The starting design is a nanobody, a single antibody domain, set against a YkgJ family cysteine cluster protein from Armatimonas sp. The structures and binding effects described here all come from computation, not measurement.

Target: MAEPLRIIGETTEPQQSWTRFLERRSALEAEMLLEVCNGCDHCGTRCMAGFGVTQPEWEAVQAFLAEQPVTELERIEAQEKEVAWPGADEFDARVRYCRFRDMEKNRCSIYPVRPTICRLFGHTQWLPCPIEAVSSYPDSAATLWNAYRTEKRKPWEEWQEEENNGYMSNA

Starting nanobody: EVQLVESGGGLVQAGGSLRLFCAASGFNFGIYIMAWLRQAPGKRREWVALIYPFGDADYADSVKDRFTISRDNAKNTVSLQMNSLKPEDTAIYFCARIDLLEPPLWGQGTQVTVSS

Predicted structure:
């Protein structure tokens, strides 16, 4: 029987709490039908802007990006993420994809390190799999979400701006 | 069957408020951008507001700061709070489901009439 993910208060050190949370996330993911998700990176088909991530998640993404070929990083970053609604150009309205969506391949360019919110697709009732490849496992995902939703989260751009401003402020 | 059913329209005096509702069924509501569009008599349909699955929202300039879009993914509903209504807000209002890969779908609409 899988033990629920522990909620805030088990670990008294902030770094230890986040490390423990991420380790618990991995254990809960192993109980989901992760074989489909691990071999399927199609969540990027509908990967949108409009969510925040925690600081450790932002740092994990930065570490992953540092290991990627510069030409790939430049290719992804050069792609326009704000697009007209498909088949509805007359409205002059735009929607925003996630900055890490590969618009050429329709895939997430950071799939191995995608944040917790992106891993909930298909494993909660309120956030179904965008391609219906994964059955829900609500108990484990509900516990994970309850722990995650209380964490401080900011959009990618806000973390980047804070790093830029903090570095320059400390210089 | 995919359905979007709008309600809450009616007659209201200028300066008044009205709240529209949209009930959605027949699809995985939580992964879609939802939107409100409107069409005034003799005019083309225009977008009003949209809301991302996690609650971030964008608005047309003409309604910014007066209208608020919200969603309840547990109830499969989206709503539009309309404040400080003006006669030029008179239109049929449509709820829409926006998919990033396919054209939007929308409902039958609900009439909003703002009298001077």

Residues are numbered sequentially along each chain, not by an antibody scheme. The nanobody's CDR1 loop lies against the target's Pro128 and Pro130, while CDR2 covers Met48, Phe51 and Arg96. CDR3 and the neighbouring framework meet the target's Arg46, Trp85 and Phe91. Each mutant is compared with the parent, the best design so far. Swapped residues always belong to the nanobody, and the residues they touch belong to the target.

Q: In CDR2, Tyr52 rests on Met48 and Arg96 and hydrogen-bonds to the Arg96 backbone. In CDR3, Pro103 only grazes Pro86 and Gly87. What does Y52D+P103F do?

A: It scores far below the parent. No reliable pose emerges, so there are no new contacts to read. Aspartate is probably too short and polar to stand in for tyrosine, but either swap could be responsible.

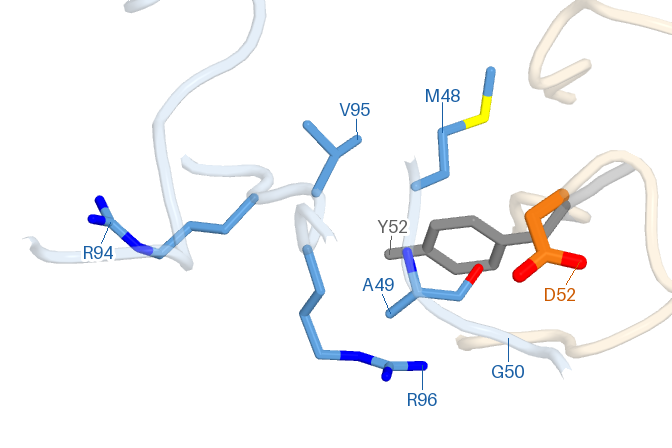
Y52D near the target's Met48 and Arg96, with the mutant laid onto the parent's pose, the old side chain gray, the new one orange and target residues blue. The close-ups each come from a single predicted structure, whose polar contacts are dashed; a bond that most other predictions lack is treated as absent in the text.

Q: Asp56 in CDR2 lies against Gly50 and forms a salt bridge with Arg96. What happens with D56G?

A: Predicted affinity rises, and this mutant becomes the parent. Gly56 makes a backbone-to-backbone hydrogen bond with Gly50, and the nanobody's Ala35 now touches Trp85. Removing the side chain seems to let the two backbones meet, which may be worth more than the salt bridge.

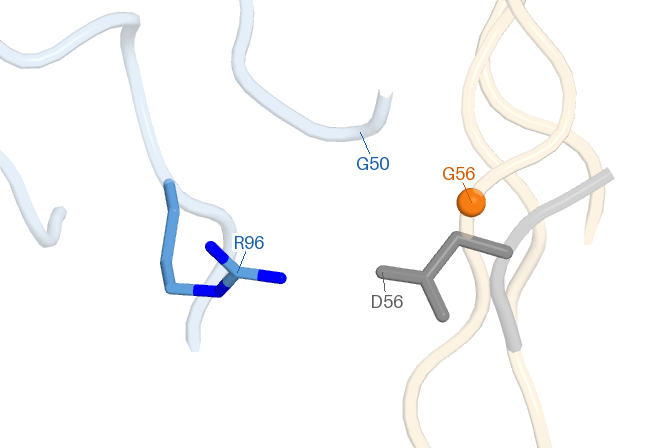
D56G with the target's Gly50 and Arg96.

Q: Ile31 in CDR1 contacts Phe121, Pro128 and Pro130. Tyr52 keeps its hydrogen bond and now also touches Ala49 and Gly50, while Leu101 in CDR3 brushes Thr45, Arg46 and Pro86. How does I31Y+Y52F+L101M fare?

A: It is predicted to impair binding severely, and the complex cannot be placed with confidence. A bulky ring at 31 or the missing hydroxyl at 52 could be the cause, but the three swaps cannot be separated.

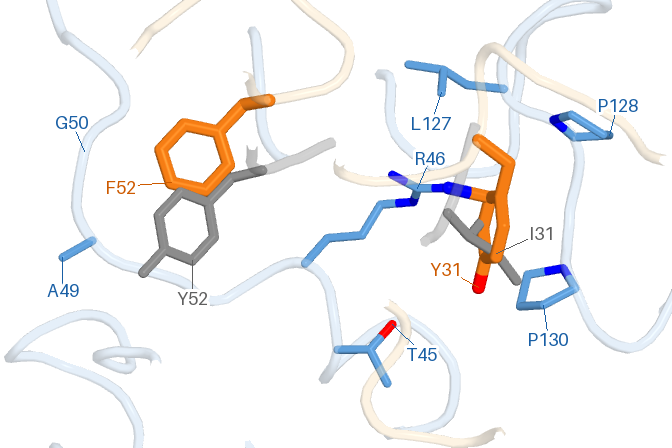
I31Y and Y52F among the target's Arg46, Ala49, Gly50, Pro128 and Pro130.

Q: Phe54 in CDR2 sits on a hydrophobic patch of Phe51, Ile117 and Leu127, and Ile98 in CDR3 leans on Trp85. What comes of F54M+I98F?

A: The score is about level, and the parent stays. Met54 keeps the patch and adds Phe121, while Phe98 holds Trp85 and adds Ala88. Both sites appear to accept another large nonpolar side chain, though opposing effects could be cancelling.

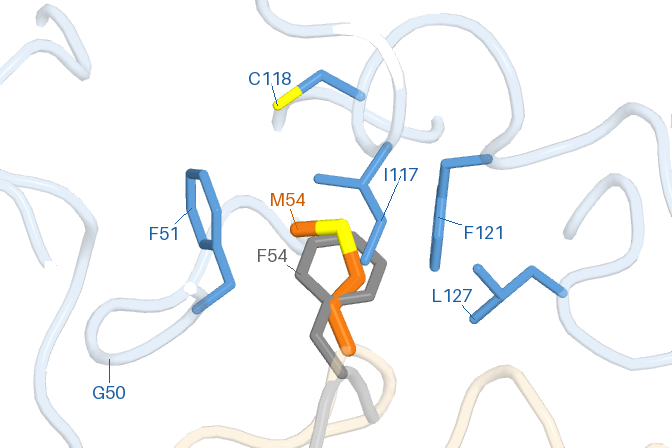
F54M beside the target's Phe51, Ile117, Phe121 and Leu127.

Q: Ile31 lies on Phe121, Pro128 and Pro130, Leu50 in CDR2 on Trp85, and Tyr52 on Met48 through Gly50 and Arg96. Where does I31K+L50Y+Y52F land?

A: Far below the parent. Lys31 gains a salt bridge with Glu132 and a backbone hydrogen bond to Arg46, and Tyr50 bonds to the Ala49 backbone. However, Phe52 keeps only Met48, and the nanobody's Ala35 and Leu37 leave Trp85. The new polar contacts apparently cannot make up for the lost ones.

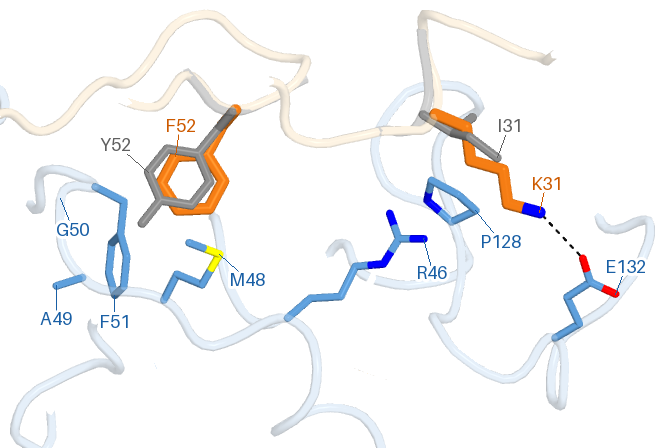
Y52F and I31K near the target's Arg46, Met48 and Glu132, with the parent laid onto the new pose.

Q: Asn28 in CDR1 touches Pro128, and Tyr52 is bonded to the Arg96 backbone. What about N28H+Y52F?

A: Predicted affinity falls steeply. His28 keeps Pro128 and adds a hydrogen bond to Glu132. Phe52 retains all of tyrosine's packing but loses the bond to Arg96, which makes the missing hydroxyl the leading suspect.

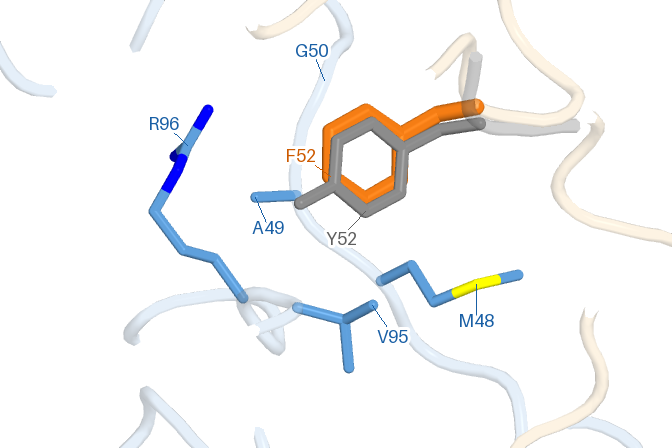
Y52F with the target's Met48, Ala49, Gly50 and Arg96.

Q: Asn28 rests on Pro128, and Asp99 in CDR3 forms a salt bridge with Arg46. What is the effect of N28Y+D99P?

A: This mutant is inferior by the score. Tyr28 moves to Trp126, and Pro99 touches Trp85 with no salt bridge. The nanobody's Leu100 also loses Val95 and Tyr97. Proline removes a charge and constrains the backbone, which may unsettle CDR3, although Tyr28 could share the blame.

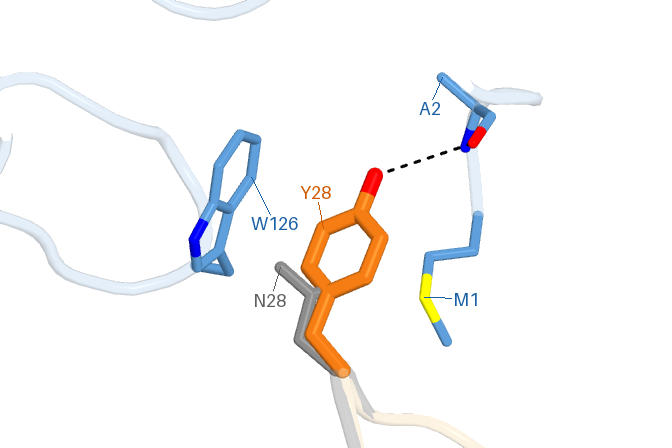
N28Y near the target's Trp126, with the parent laid onto the new pose.

Q: In CDR1, Gly30 skims Trp126 and Leu127, and Ile33 contacts Met48 and Val95. Ile98 lies on Trp85. How does G30R+I33V+I98L compare?

A: It is predicted to impair binding. Arg30 settles on Trp126 and Leu98 stays on Trp85, but the shorter Val33 no longer reaches Val95. That gap, or the loss of glycine's flexibility, might explain the result.

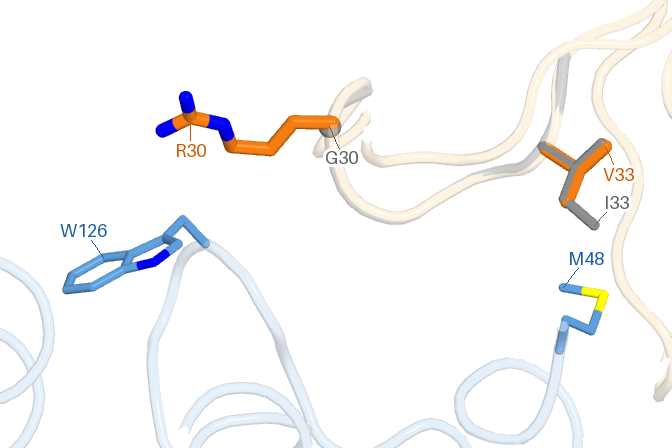
G30R and I33V with the target's Trp126 and Met48, the parent laid onto the new pose.

Q: Tyr52 spans Met48 through Gly50 and Arg96, and Phe54 covers Phe51, Ile117 and Leu127. What does Y52F+F54I bring?

A: A large fall in predicted affinity. Ile54 keeps the same partners, but Phe52 lets go of Gly50 and Arg96. A salt bridge between the nanobody's Asp58 and Arg96 also disappears. The contacts point more toward position 52 than 54.

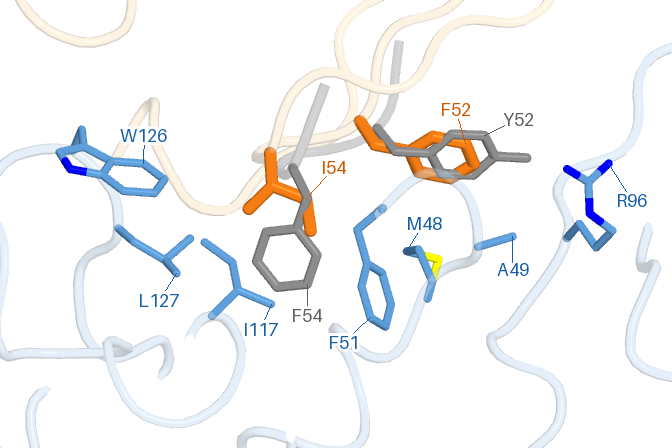
F54I and Y52F among the target's Met48, Ala49, Phe51, Ile117 and Leu127.

Q: Leu100 in CDR3 nestles against Met48, Val95 and Tyr97. What follows from L100F?

A: Predicted binding is essentially unchanged, so the parent stands. Phe100 keeps those partners and adds Val83 and Arg96, while the nanobody's Ile33 loses Met48. The larger ring may simply trade one contact for others.

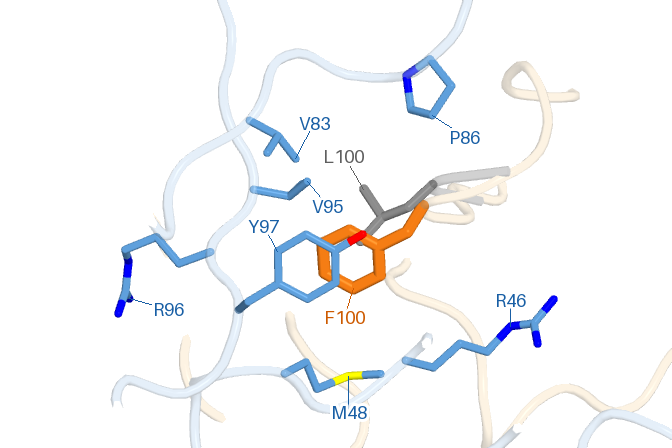
L100F with the target's Met48, Val83, Val95, Arg96 and Tyr97.

Q: Tyr52 lays its ring along Met48, Ala49, Gly50 and Arg96. How does Y52L perform?

A: It is far inferior by the score. Leu52 touches only Met48, and the Asp58 salt bridge to Arg96 is lost. Leucine offers neither tyrosine's reach nor a polar tip, so hydrophobicity alone seems insufficient.

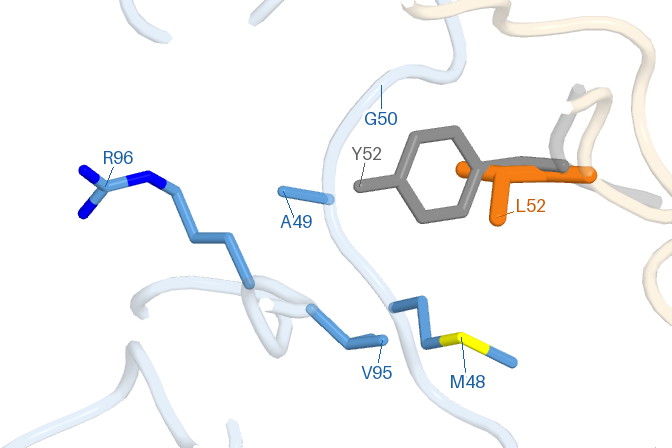
Y52L beside the target's Met48, Gly50 and Arg96.

Q: Tyr52 reaches the Arg96 backbone, and lysine is also long and able to donate hydrogen bonds. What does Y52K do?

A: Predicted affinity drops sharply. Lys52 contacts Met48 and Ala49 and bonds to the Ala49 backbone, leaving Arg96 behind, and the Asp58 salt bridge goes too. A hydrogen bond to a different partner appears to be no substitute, and a positive charge near arginine may add to the cost.

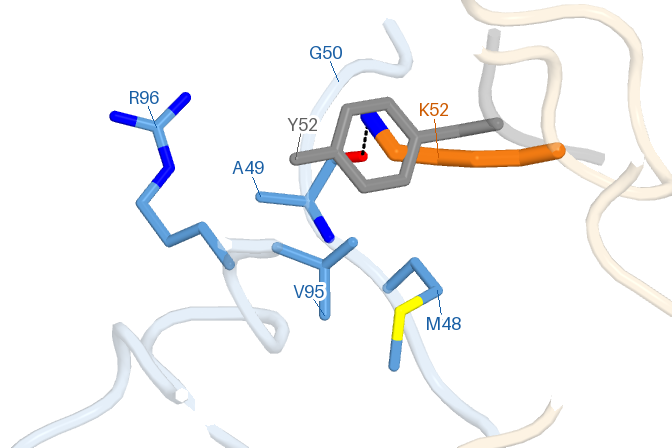
Y52K beside the target's Met48, Ala49 and Arg96.

Q: Tyr52 both packs against Arg96 and bonds to its backbone. What happens with Y52F alone?

A: It scores far below the parent. Phe52 still lies on Met48, Ala49 and Gly50, but no longer engages Arg96. Only the hydroxyl has been removed, so this is the clearest evidence that its hydrogen bond anchors the interface. This swap could by itself account for the earlier losses in mutants that carry it.

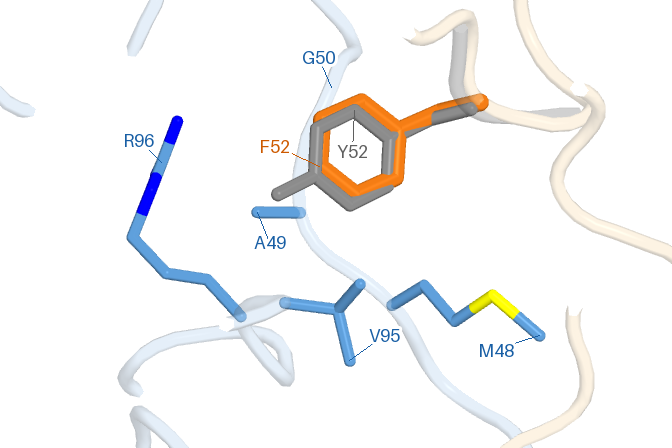
Y52F next to the target's Met48, Ala49, Gly50 and Arg96.

Q: Asn28 touches Pro128, Pro53 in CDR2 touches Met48, and Phe54 sits on Phe51, Ile117 and Leu127. How does N28K+P53M+F54M turn out?

A: It is predicted to improve binding, and all three swaps pass into the new parent. Lys28 keeps Pro128, forms a salt bridge with Glu132 and bonds to the Cys129 backbone. Met53 adds Arg46, and Met54 adds Phe121. Charge pairing and fuller packing are both plausible reasons. F54M earlier appeared in a neutral pair, which hints at the other two swaps without isolating either.

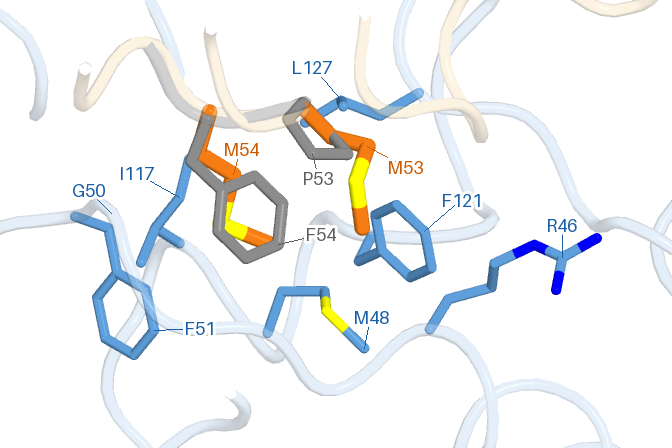
F54M and P53M among the target's Arg46, Met48, Phe51, Ile117, Phe121 and Leu127.

Q: Ala35 in CDR1 touches Trp85, and Leu100 now contacts Met48, Pro86, Val95 and Tyr97. What is the result of A35F+L100I?

A: The mutant is superior by the score and becomes the parent. Phe35 lies on Trp85, and Ile100 shifts to Trp85 and Pro86. The nanobody's Ile33 joins them at Trp85 and Ile98 gains a backbone hydrogen bond to it, while Leu37 and Leu50 lose touch with it. Repacking around this tryptophan probably underlies the gain, though neither swap is tested alone.

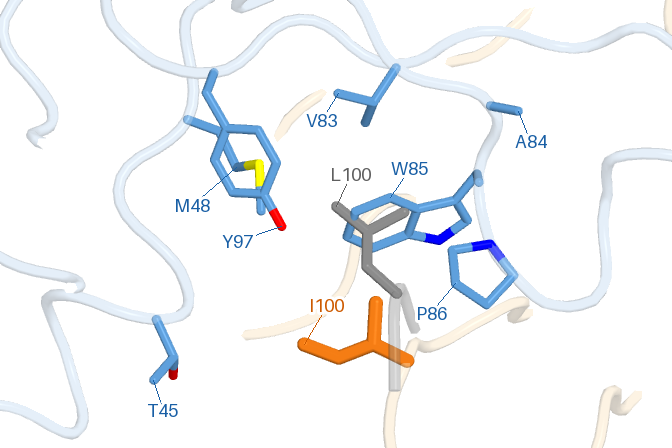
L100I with the target's Met48, Trp85, Pro86 and Tyr97.

Q: Ile100 rests on Trp85 and Pro86. What does I100D change?

A: Predicted affinity holds about steady, and the parent is kept. Asp100 touches the same residues despite its charge. This suggests that the position does not need a hydrophobic side chain in this arrangement.

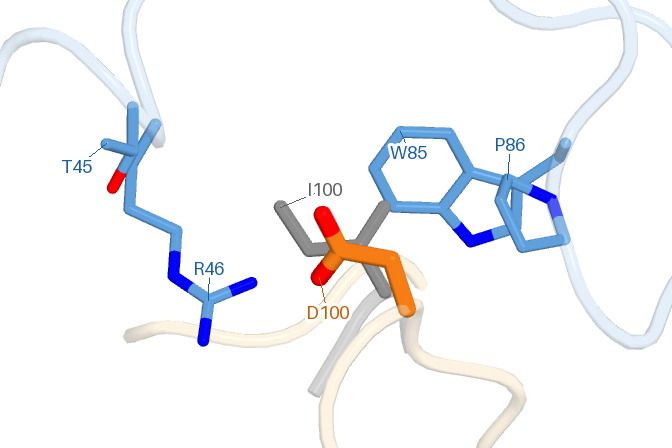
I100D near the target's Arg46, Trp85 and Pro86.

The best design overall carries N28K+A35F+P53M+F54M+D56G+L100I. It scores far above the starting design, and its interface is predicted with confidence.

Final nanobody: EVQLVESGGGLVQAGGSLRLFCAASGFKFGIYIMFWLRQAPGKRREWVALIYMMGGADYADSVKDRFTISRDNAKNTVSLQMNSLKPEDTAIYFCARIDILEPPLWGQGTQVTVSS

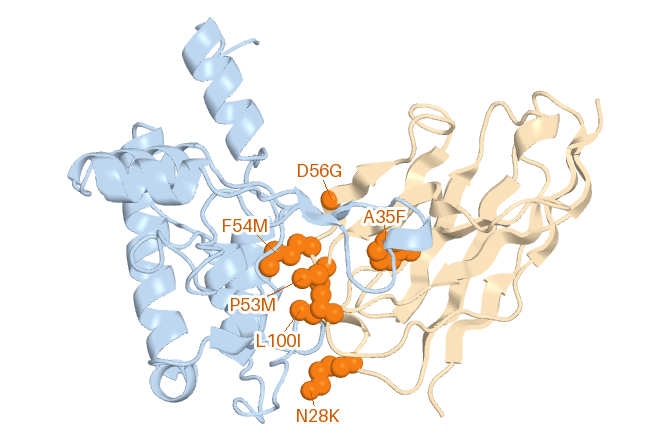
The whole final complex, with the target pale blue, the nanobody pale orange and the side chains that differ from the start as orange spheres.

What does this target want from a binder? Above all, the predictions favor tyrosine at nanobody position 52, with its ring along the target's Met48 through Gly50 and its hydroxyl reaching the Arg96 backbone. They also favor glycine at 56, where the backbone can pair with the target's Gly50.

With less certainty, because these swaps come in groups, they favor lysine at 28 facing the target's Glu132, methionines at 53 and 54 against Met48 and the Phe51 patch, and phenylalanine at 35 on Trp85. The nanobody's Ile98 also grips Trp85, its Asp58 and Asp99 pair with Arg96 and Arg46, and its framework covers Phe91. Position 100 is comparatively tolerant.

The predictions argue most strongly against replacing Tyr52, even with phenylalanine, and more tentatively against shortening Ile33 or putting proline at 99. Extra contacts alone are a poor guide, since several mutants gain them with no predicted benefit.